Fitting a nanobody to the strands and helix of a DUF1292 protein

How can one binder satisfy both exposed backbone and greasy side chains? Strand edges need precisely placed hydrogen-bond partners, while hydrophobic surfaces need a cover of matching shape. Our target, a DUF1292 domain-containing protein from the Terrabacteria group, offered both at one site. Every structure and binding change here came from a computer model's prediction, and none was measured.

The target sequence was: MSRISIKNMDGTMEEVDLVNAFKINELNKRFVILSKGESAGEGMSKIYVSEFIENEPGVYSLVGIKDDQIWQRVKEAMKQIVES

The starting nanobody was: QVQLQESGGGLVEAGGSLRLSCLGSGLIDNYLVTGWFRQAPGKEREFVASIFNNGVSTNYADSVKGRFTISRDNAKNTVYLQMSSLKPEDTAVYYCAGVRSDLLMVWGQGTQVTVSS

Predicted starting complex, target first:
């Protein structure tokens, strides 16, 4: 799957690109890497990383990463992937 | 300055094959995910395929699954897109893209693929 629907808290739907996904075993949590097509300057776009729940096939809700310790661990995991 | 540079595009008959290459200085060291998007005239850019820098996971758009294969060669610091069973609707500019760990996606300049009937 590459184009997925995200259900927002207000019940509205948006379609985004699922670039890829990864799991952090220490947390027993899965995270998606999403692109919404938003520019971040010349030759660059913004990327979103979020935990998710699949409500129905192809329909997801994002769980924001609000816990600082979880967010720090997510940043470390992404850095380890780059450095591995 | 890190740059992603695509090559391998061209004109090919339907049913044919092409291999695109994406070369980037420090691909292994700079990106957690590298992949391909494409844009046909008058359409939005769409995701095609991606691979994690460490090679463990790939993702494909449904429209190309079974026909396209993404791979990487660490010795050459290169990511490939092997395209087979090409169709006219695959005609597009293909862009290599890399996702950095600071949540920015960097785009290459694109290479044209034209599939004639």
């Amino acid at each position: 799957m590459s184009r997925i629907s995200i259900k927002n808290m207000d019940g509205t739907m948006e379609e985004v690109d699922l670039v890829n996904a990864f799991k952090i075993n220490e947390l027993n949590k899965r995270f998606v890497i999403l692109s919404k097509g938003e520019s971040a300057g010349e030759g660059m776009s913004k990327i979103y990383v979020s935990e998710f729940i699949e409500n129905e096939p192809g329909v997801y809700s994002l769980v924001g990463i609000k816990d600082d310790q979880i967010w720090q661990r997510v940043k470390e995991a992404m850095k380890q992937i780059v450095e591995s | 300055q890190v740059q992603l540079q695509e090559s391998g595009g061209g004109l090919v008959e339907a049913g044919g094959s092409l291999r695109l290459s994406c070369l980037g200085s420090g691909l292994i060291d700079n990106y957690l995910v590298t992949g391909w998007f494409r844009q046909a005239p008058g359409k939005e850019r769409e995701f095609v395929a991606s691979i994690f820098n460490n090679g463990v996971s790939t993702n494909y758009a449904d429209s190309v699954k079974g026909r396209f294969t993404i791979s990487r060669d660490n010795a050459k610091n290169t990511v490939y897109l092997q395209m087979s069973s090409l169709k006219p609707e695959d005609t597009a500019v293909y862009y290599c893209a890399g996702v950095r760990s600071d949540l920015l996606m960097v785009w290459g300049q694109g290479t044209q693929v034209t599939v004639s009937s």

Numbering ran sequentially along each chain, without an antibody scheme. At the start, the binder's CDR2 hydrogen-bonded to the target strand around V19 and N20, while CDR3 paired with the backbone of target S45 and I47. Binder L32 and F52 reached the target helix. Each design was compared with the template, meaning the best design so far.

We began with S57->V in CDR2, and predicted affinity was about the same. Serine had hydrogen-bonded to target N20, whereas valine only grazed N20 and A21. That bond seemed dispensable, or perhaps new helix contacts from binder L32 and N53 offset its loss. The template stayed.

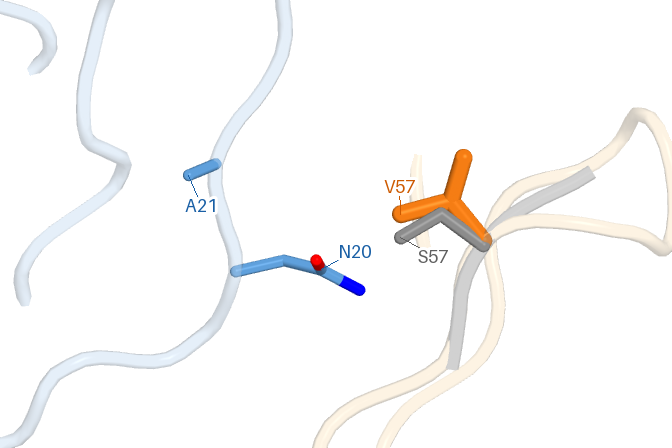
S57->V beside target N20 and A21, with the old side chain gray, the new one orange and target residues blue. Dashes in these pictures mark polar contacts in a single prediction; the discussion ignores those that don't recur across predictions.

The next design combined N53->S and S57->Q in CDR2 with V99->I in CDR3, and predicted affinity was higher. Position 53 traded a hydrogen bond to target V82's backbone for a backbone pairing with M78, and binder N54 gained bonds to A77 and M78. The longer Q57 bonded to target A21's backbone instead of N20, while I99 kept valine's contact with target I47. No single mutation could take the credit, and all three entered the template.

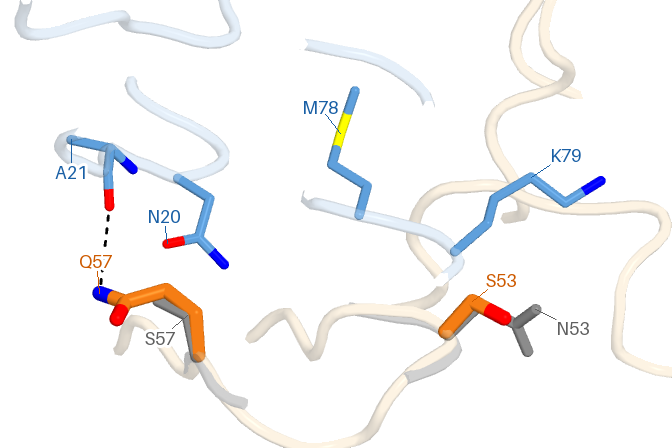
N53->S and S57->Q near target N20, A21, M78 and K79, with the old binder laid onto the new pose.

With S53->V and N59->L in CDR2 and M105->F in CDR3, predicted affinity was far lower. The model could not place this binder reliably. N59 had hydrogen-bonded to the backbone of target M1, L18 and V19, which leucine's side chain cannot do. S53 had paired with target M78, and M105 had lain along S45 and I47. Any of the mutations could have been responsible.

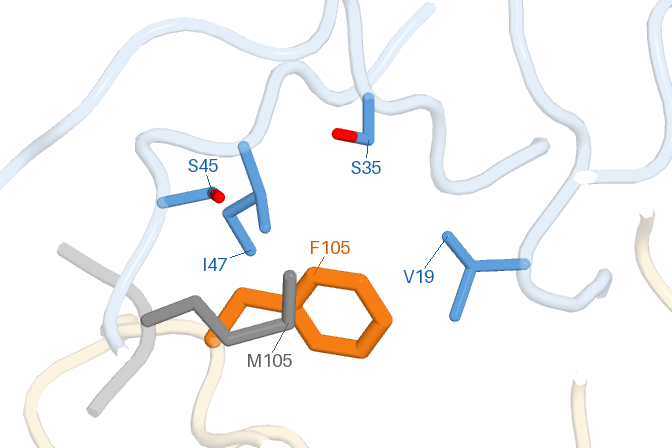
M105->F with target V19, S35, S45 and I47.

Combining Y31->F in CDR1, N54->F in CDR2 and R100->K in CDR3 left predicted affinity far lower, with no trustworthy pose. Y31 and R100 had contributed little contact, but N54 had bonded to target A77 and M78 and rested against K79 and Q80. A bulky ring there was the natural suspect, though it was not tested alone.

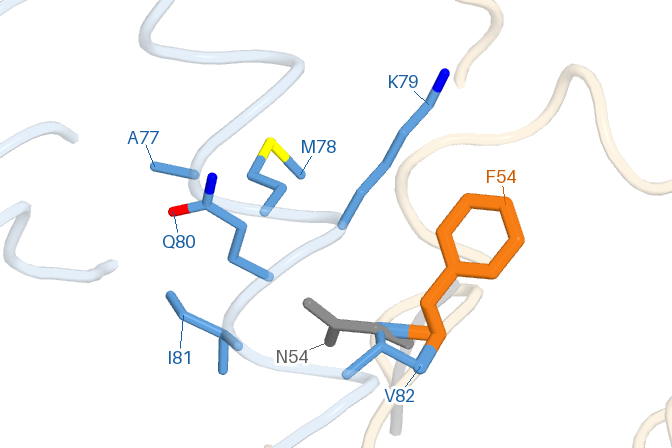
N54->F beside the target helix from A77 to V82.

Predicted affinity was lower for L32->V in CDR1, N59->H in CDR2 and L104->N in CDR3. Histidine kept the bonds to target M1 and L18 but lost the one to V19. Valine touched target M78, I81 and V82, where leucine had touched M78 and K79, and N104 settled against target M44, which leucine had only brushed. The missing bond may have mattered, but the effects could not be separated.

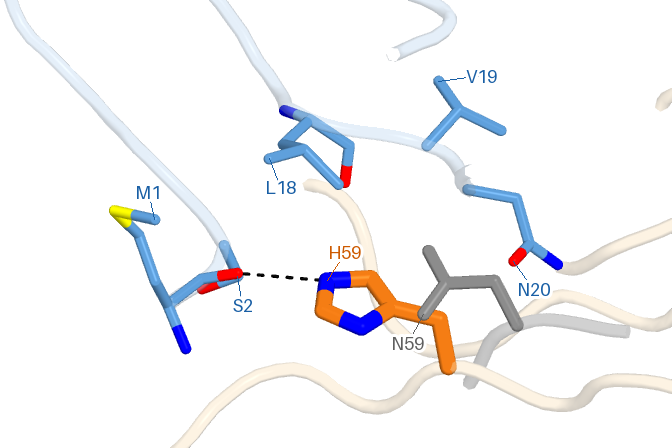
N59->H with target M1, S2, L18, V19 and N20.

For L103->Y in CDR3, predicted affinity was lower. Leucine had paired with target I47's backbone and nestled against I47 and W71. Tyrosine still touched I47 and reached K75 and M78, but the backbone bond disappeared. The larger ring probably pushed the loop out of position, and a new salt bridge from binder E44 to target R3 did not make up the difference.

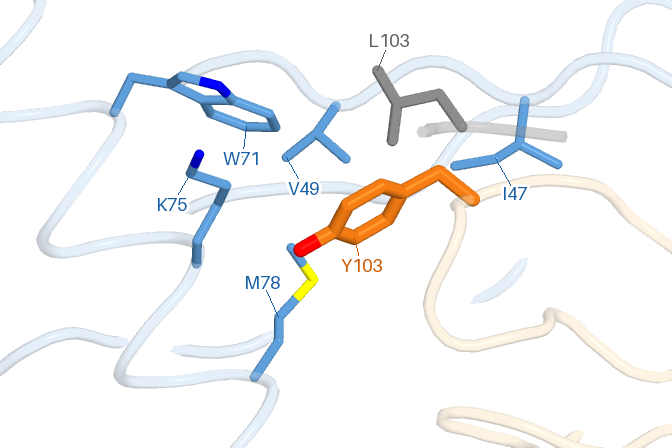
L103->Y among target I47, V49, W71, K75 and M78.

T58->N in CDR2 left predicted affinity essentially unchanged. Both side chains only skimmed target N20, and although binder Q57 gained a hydrogen bond to that residue, the template stayed.

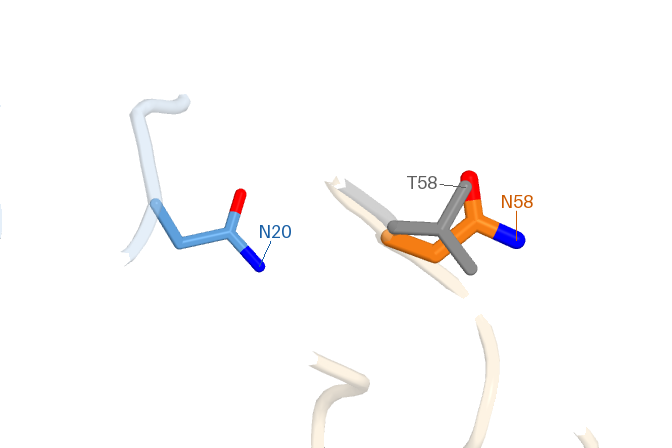
T58->N near target N20.

Next came N54->W and N59->L in CDR2 with M105->N in CDR3, and predicted affinity was far lower. No dependable pose emerged. The mutations removed asparagines that had met the target's helix and its V19 strand, and put a short polar group where methionine had covered target I47. All three positions had featured in earlier collapses, so the cause remained ambiguous.

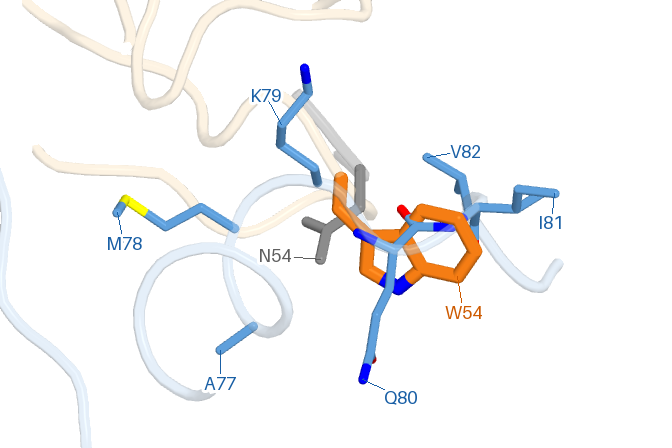
N54->W beside target A77 to V82, with the variant laid onto the earlier design's pose.

D29->P in CDR1 gave higher predicted affinity. Neither residue made steady contact with the target. Elsewhere, binder L32 moved from target K79 to I81 and V82, F52 moved from M78 to A21, and S53 lost its pairing with M78. Similar shifts had accompanied lower predicted affinity, so the contacts did not explain the gain. Proline may have shaped the loop, or removing a negative charge may have helped. This became the template.

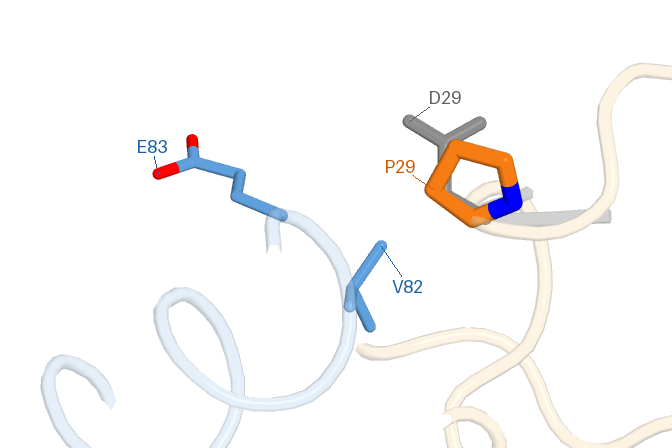
D29->P with target V82 and E83, the old binder laid onto the new pose.

When we tried I99->Y in CDR3, predicted affinity was lower. Isoleucine had bridged target V19 and I47, but tyrosine kept only I47, and binder L103 lost its hold on target V49 and M78. The ring apparently disturbed a hydrophobic cluster that had accommodated both valine and isoleucine.

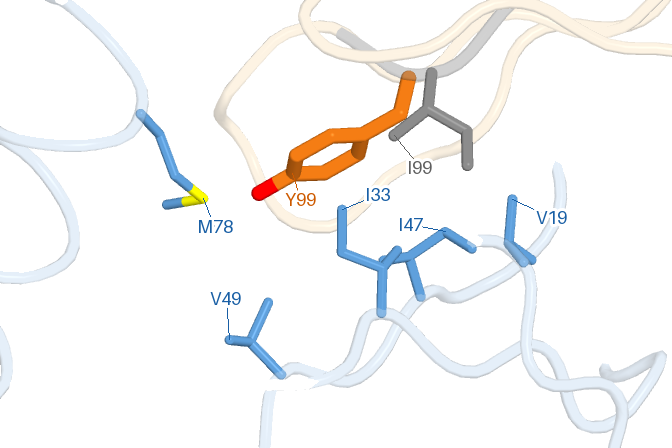
I99->Y among target V19, I33, I47, V49 and M78.

Predicted affinity hardly moved with Y31->T in CDR1. Either residue just grazed target V82, so the ring seemed to contribute little. Binder N59 also lost its bond to target M1 at no evident cost. We kept the template.

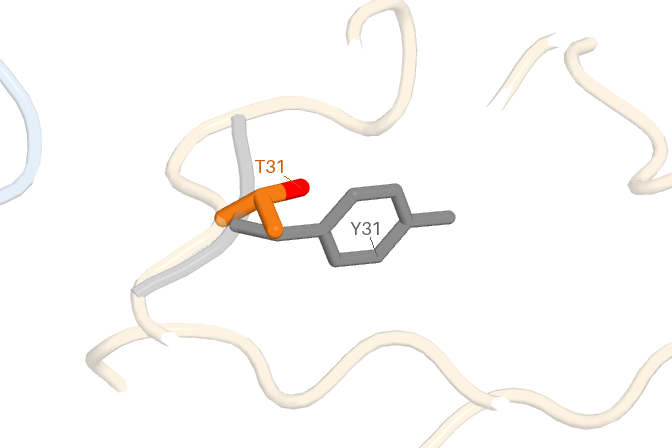
Y31->T, with no target residue close enough to be drawn.

M105->R in CDR3 made predicted affinity far lower. Arginine kept methionine's backbone pairing with target S45 and its contacts with S45 and I47, and even added hydrogen bonds to S35 and S45. The contacts alone therefore did not explain the drop. Plausibly, those bonds could not repay the cost of stripping water from a charged group beside I47.

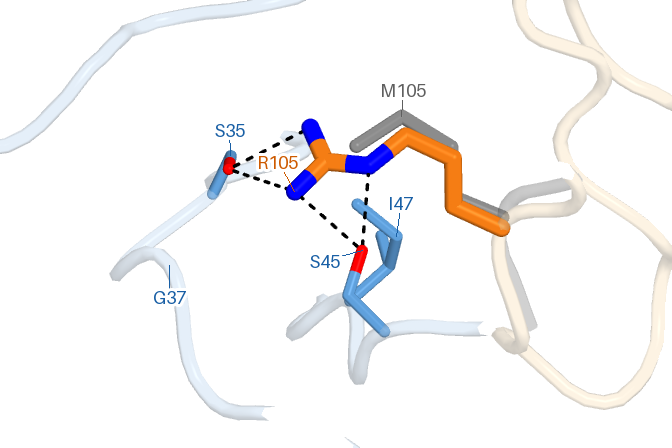
M105->R with target S35, G37, S45 and I47.

A design carrying P29->K and Y31->M in CDR1 and S101->A in CDR3 showed about the same predicted affinity. K29 and M31 only brushed target V82, and alanine, like serine, scarcely reached M78 and V82. The tolerance of lysine hinted that losing aspartate had mattered more than gaining proline, though the accompanying mutations left that uncertain. The template stayed.

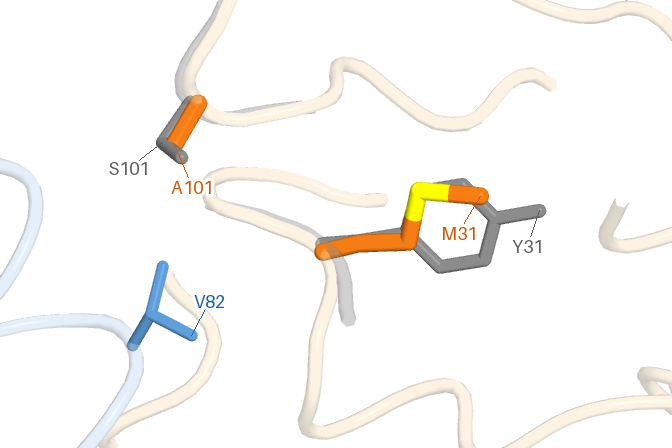
S101->A and Y31->M near target V82.

With S101->I in CDR3, predicted affinity was higher. Serine had hardly reached the target helix, whereas isoleucine lay against M78 and K79. Its larger hydrocarbon side chain probably covered methionine and the nonpolar stem of lysine, surface that serine and alanine were too short to bury. We carried it into the template.

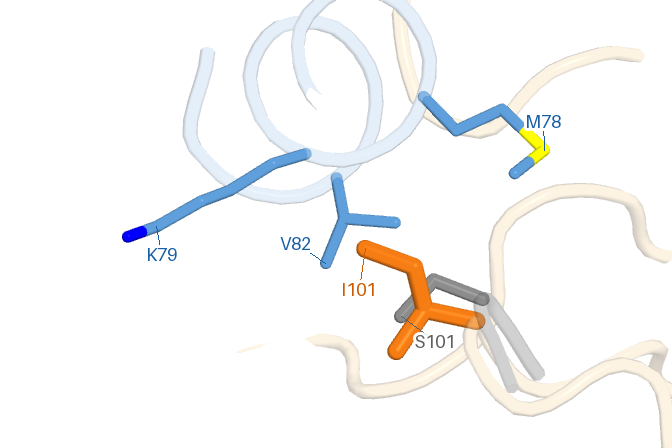
S101->I with target M78, K79 and V82.

The reversal S53->N in CDR2 left predicted affinity about level. Serine by now hydrogen-bonded to target I81's backbone, and asparagine bonded to and rested against both I81 and V82. Either small polar residue seemed to suit the helix end, and serine stayed.

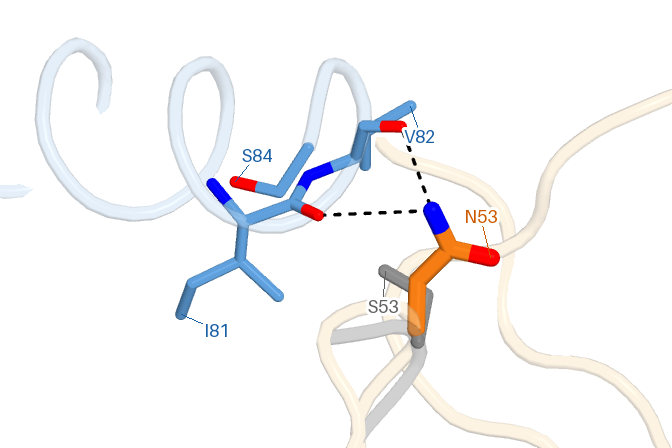
S53->N beside target I81, V82 and S84.

N30->H in CDR1 made no real difference to predicted affinity. Both residues sat at the fringe, in glancing contact with target V82, and the mutation was not kept.

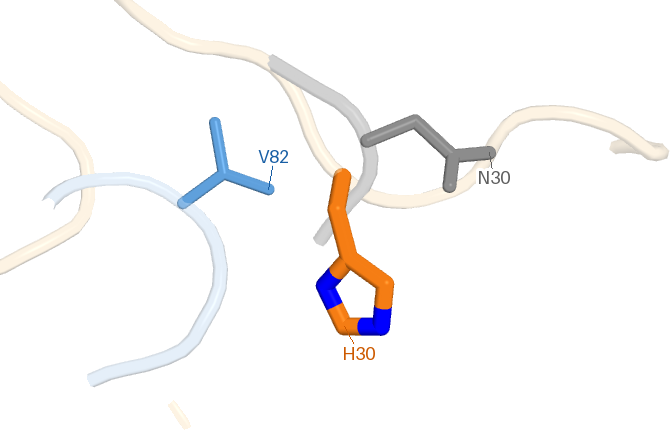
N30->H near target V82.

For T58->D in CDR2, predicted affinity was similar to the template's. Aspartate only skimmed target N20, as threonine had, while binder Q57 gained hydrogen bonds to N20 and A21. This peripheral position evidently tolerated a charge, but threonine stayed.

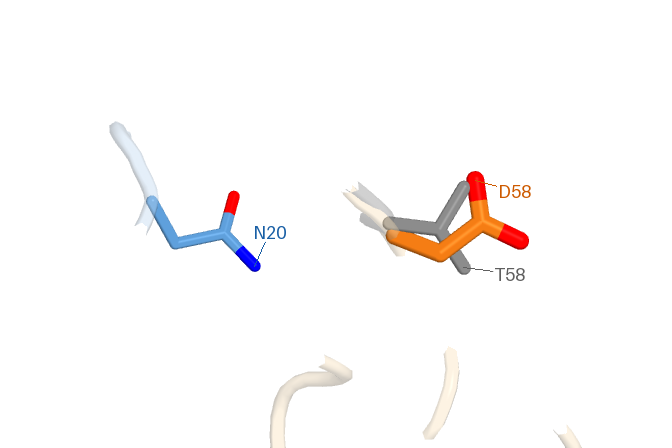
T58->D near target N20.

Predicted affinity was lower after N54->L in CDR2. Asparagine had rested against target I81, and leucine touched both I81 and S84, so lost contact was not the explanation. Together with the phenylalanine and tryptophan designs, this suggested that the loop preferred a small polar residue here, perhaps for its shape or its exposure to water.

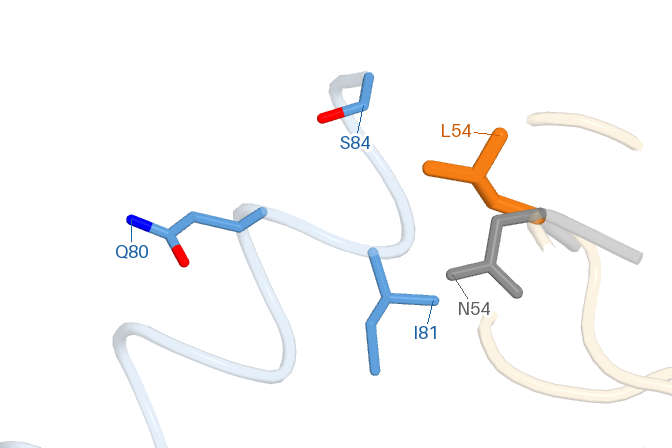
N54->L with target Q80, I81 and S84.

L32->F in CDR1 yielded about the same predicted affinity. The ring kept target M78 and I81 and exchanged V82 for I33, while binder F52 lost I33 and A21. Hydrophobic contact seemed to be redistributed without a net gain, and leucine stayed.

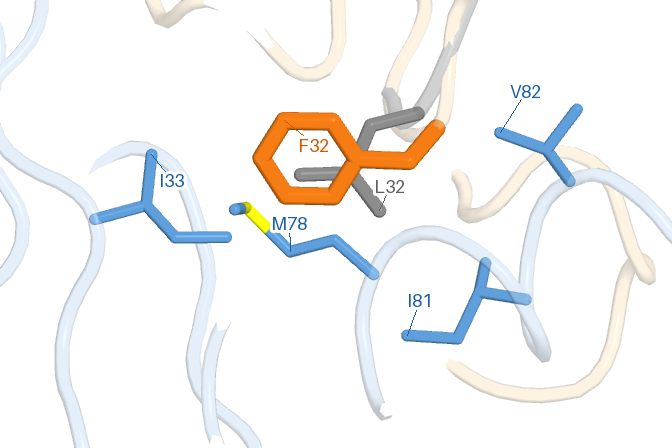
L32->F among target I33, M78, I81 and V82.

The best design overall was the template carrying D29->P, N53->S, S57->Q, V99->I and S101->I. Its predicted affinity was far higher than the starting nanobody's, and its interface was modelled with confidence.

Its sequence was: QVQLQESGGGLVEAGGSLRLSCLGSGLIPNYLVTGWFRQAPGKEREFVASIFSNGVQTNYADSVKGRFTISRDNAKNTVYLQMSSLKPEDTAVYYCAGIRIDLLMVWGQGTQVTVSS

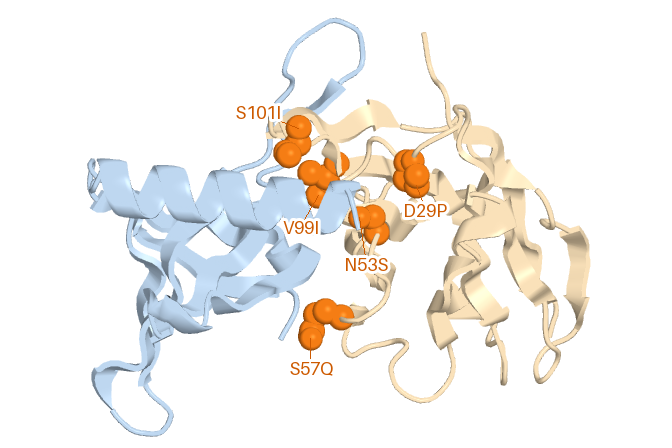
The whole final complex, with the target pale blue, the binder pale orange and side chains that differ from the start as orange spheres.

So what did this target want? The predictions favored polar partners along its V19 strand, supplied by binder S50, Q57 and N59, with F47 and F52 covering the neighboring surface. Around target S45 and I47, they favored backbone pairing from binder L103 and M105, backed by nonpolar, nonaromatic side chains at 99, 103 and 105. Against the target helix, they favored isoleucine at binder position 101, leucine or phenylalanine at 32, serine or asparagine at 53, and asparagine at 54.

Binder positions 30, 31 and 58 tolerated change, and proline beat aspartate at 29. The predictions argued against tyrosine at 99 or 103, arginine at 105, large hydrophobes at 54 and, less certainly, replacing N59. Extra hydrogen bonds alone did not ensure higher predicted affinity, so the approach they favored was to preserve the backbone pairing and cover nearby hydrophobic surface with side chains that fit.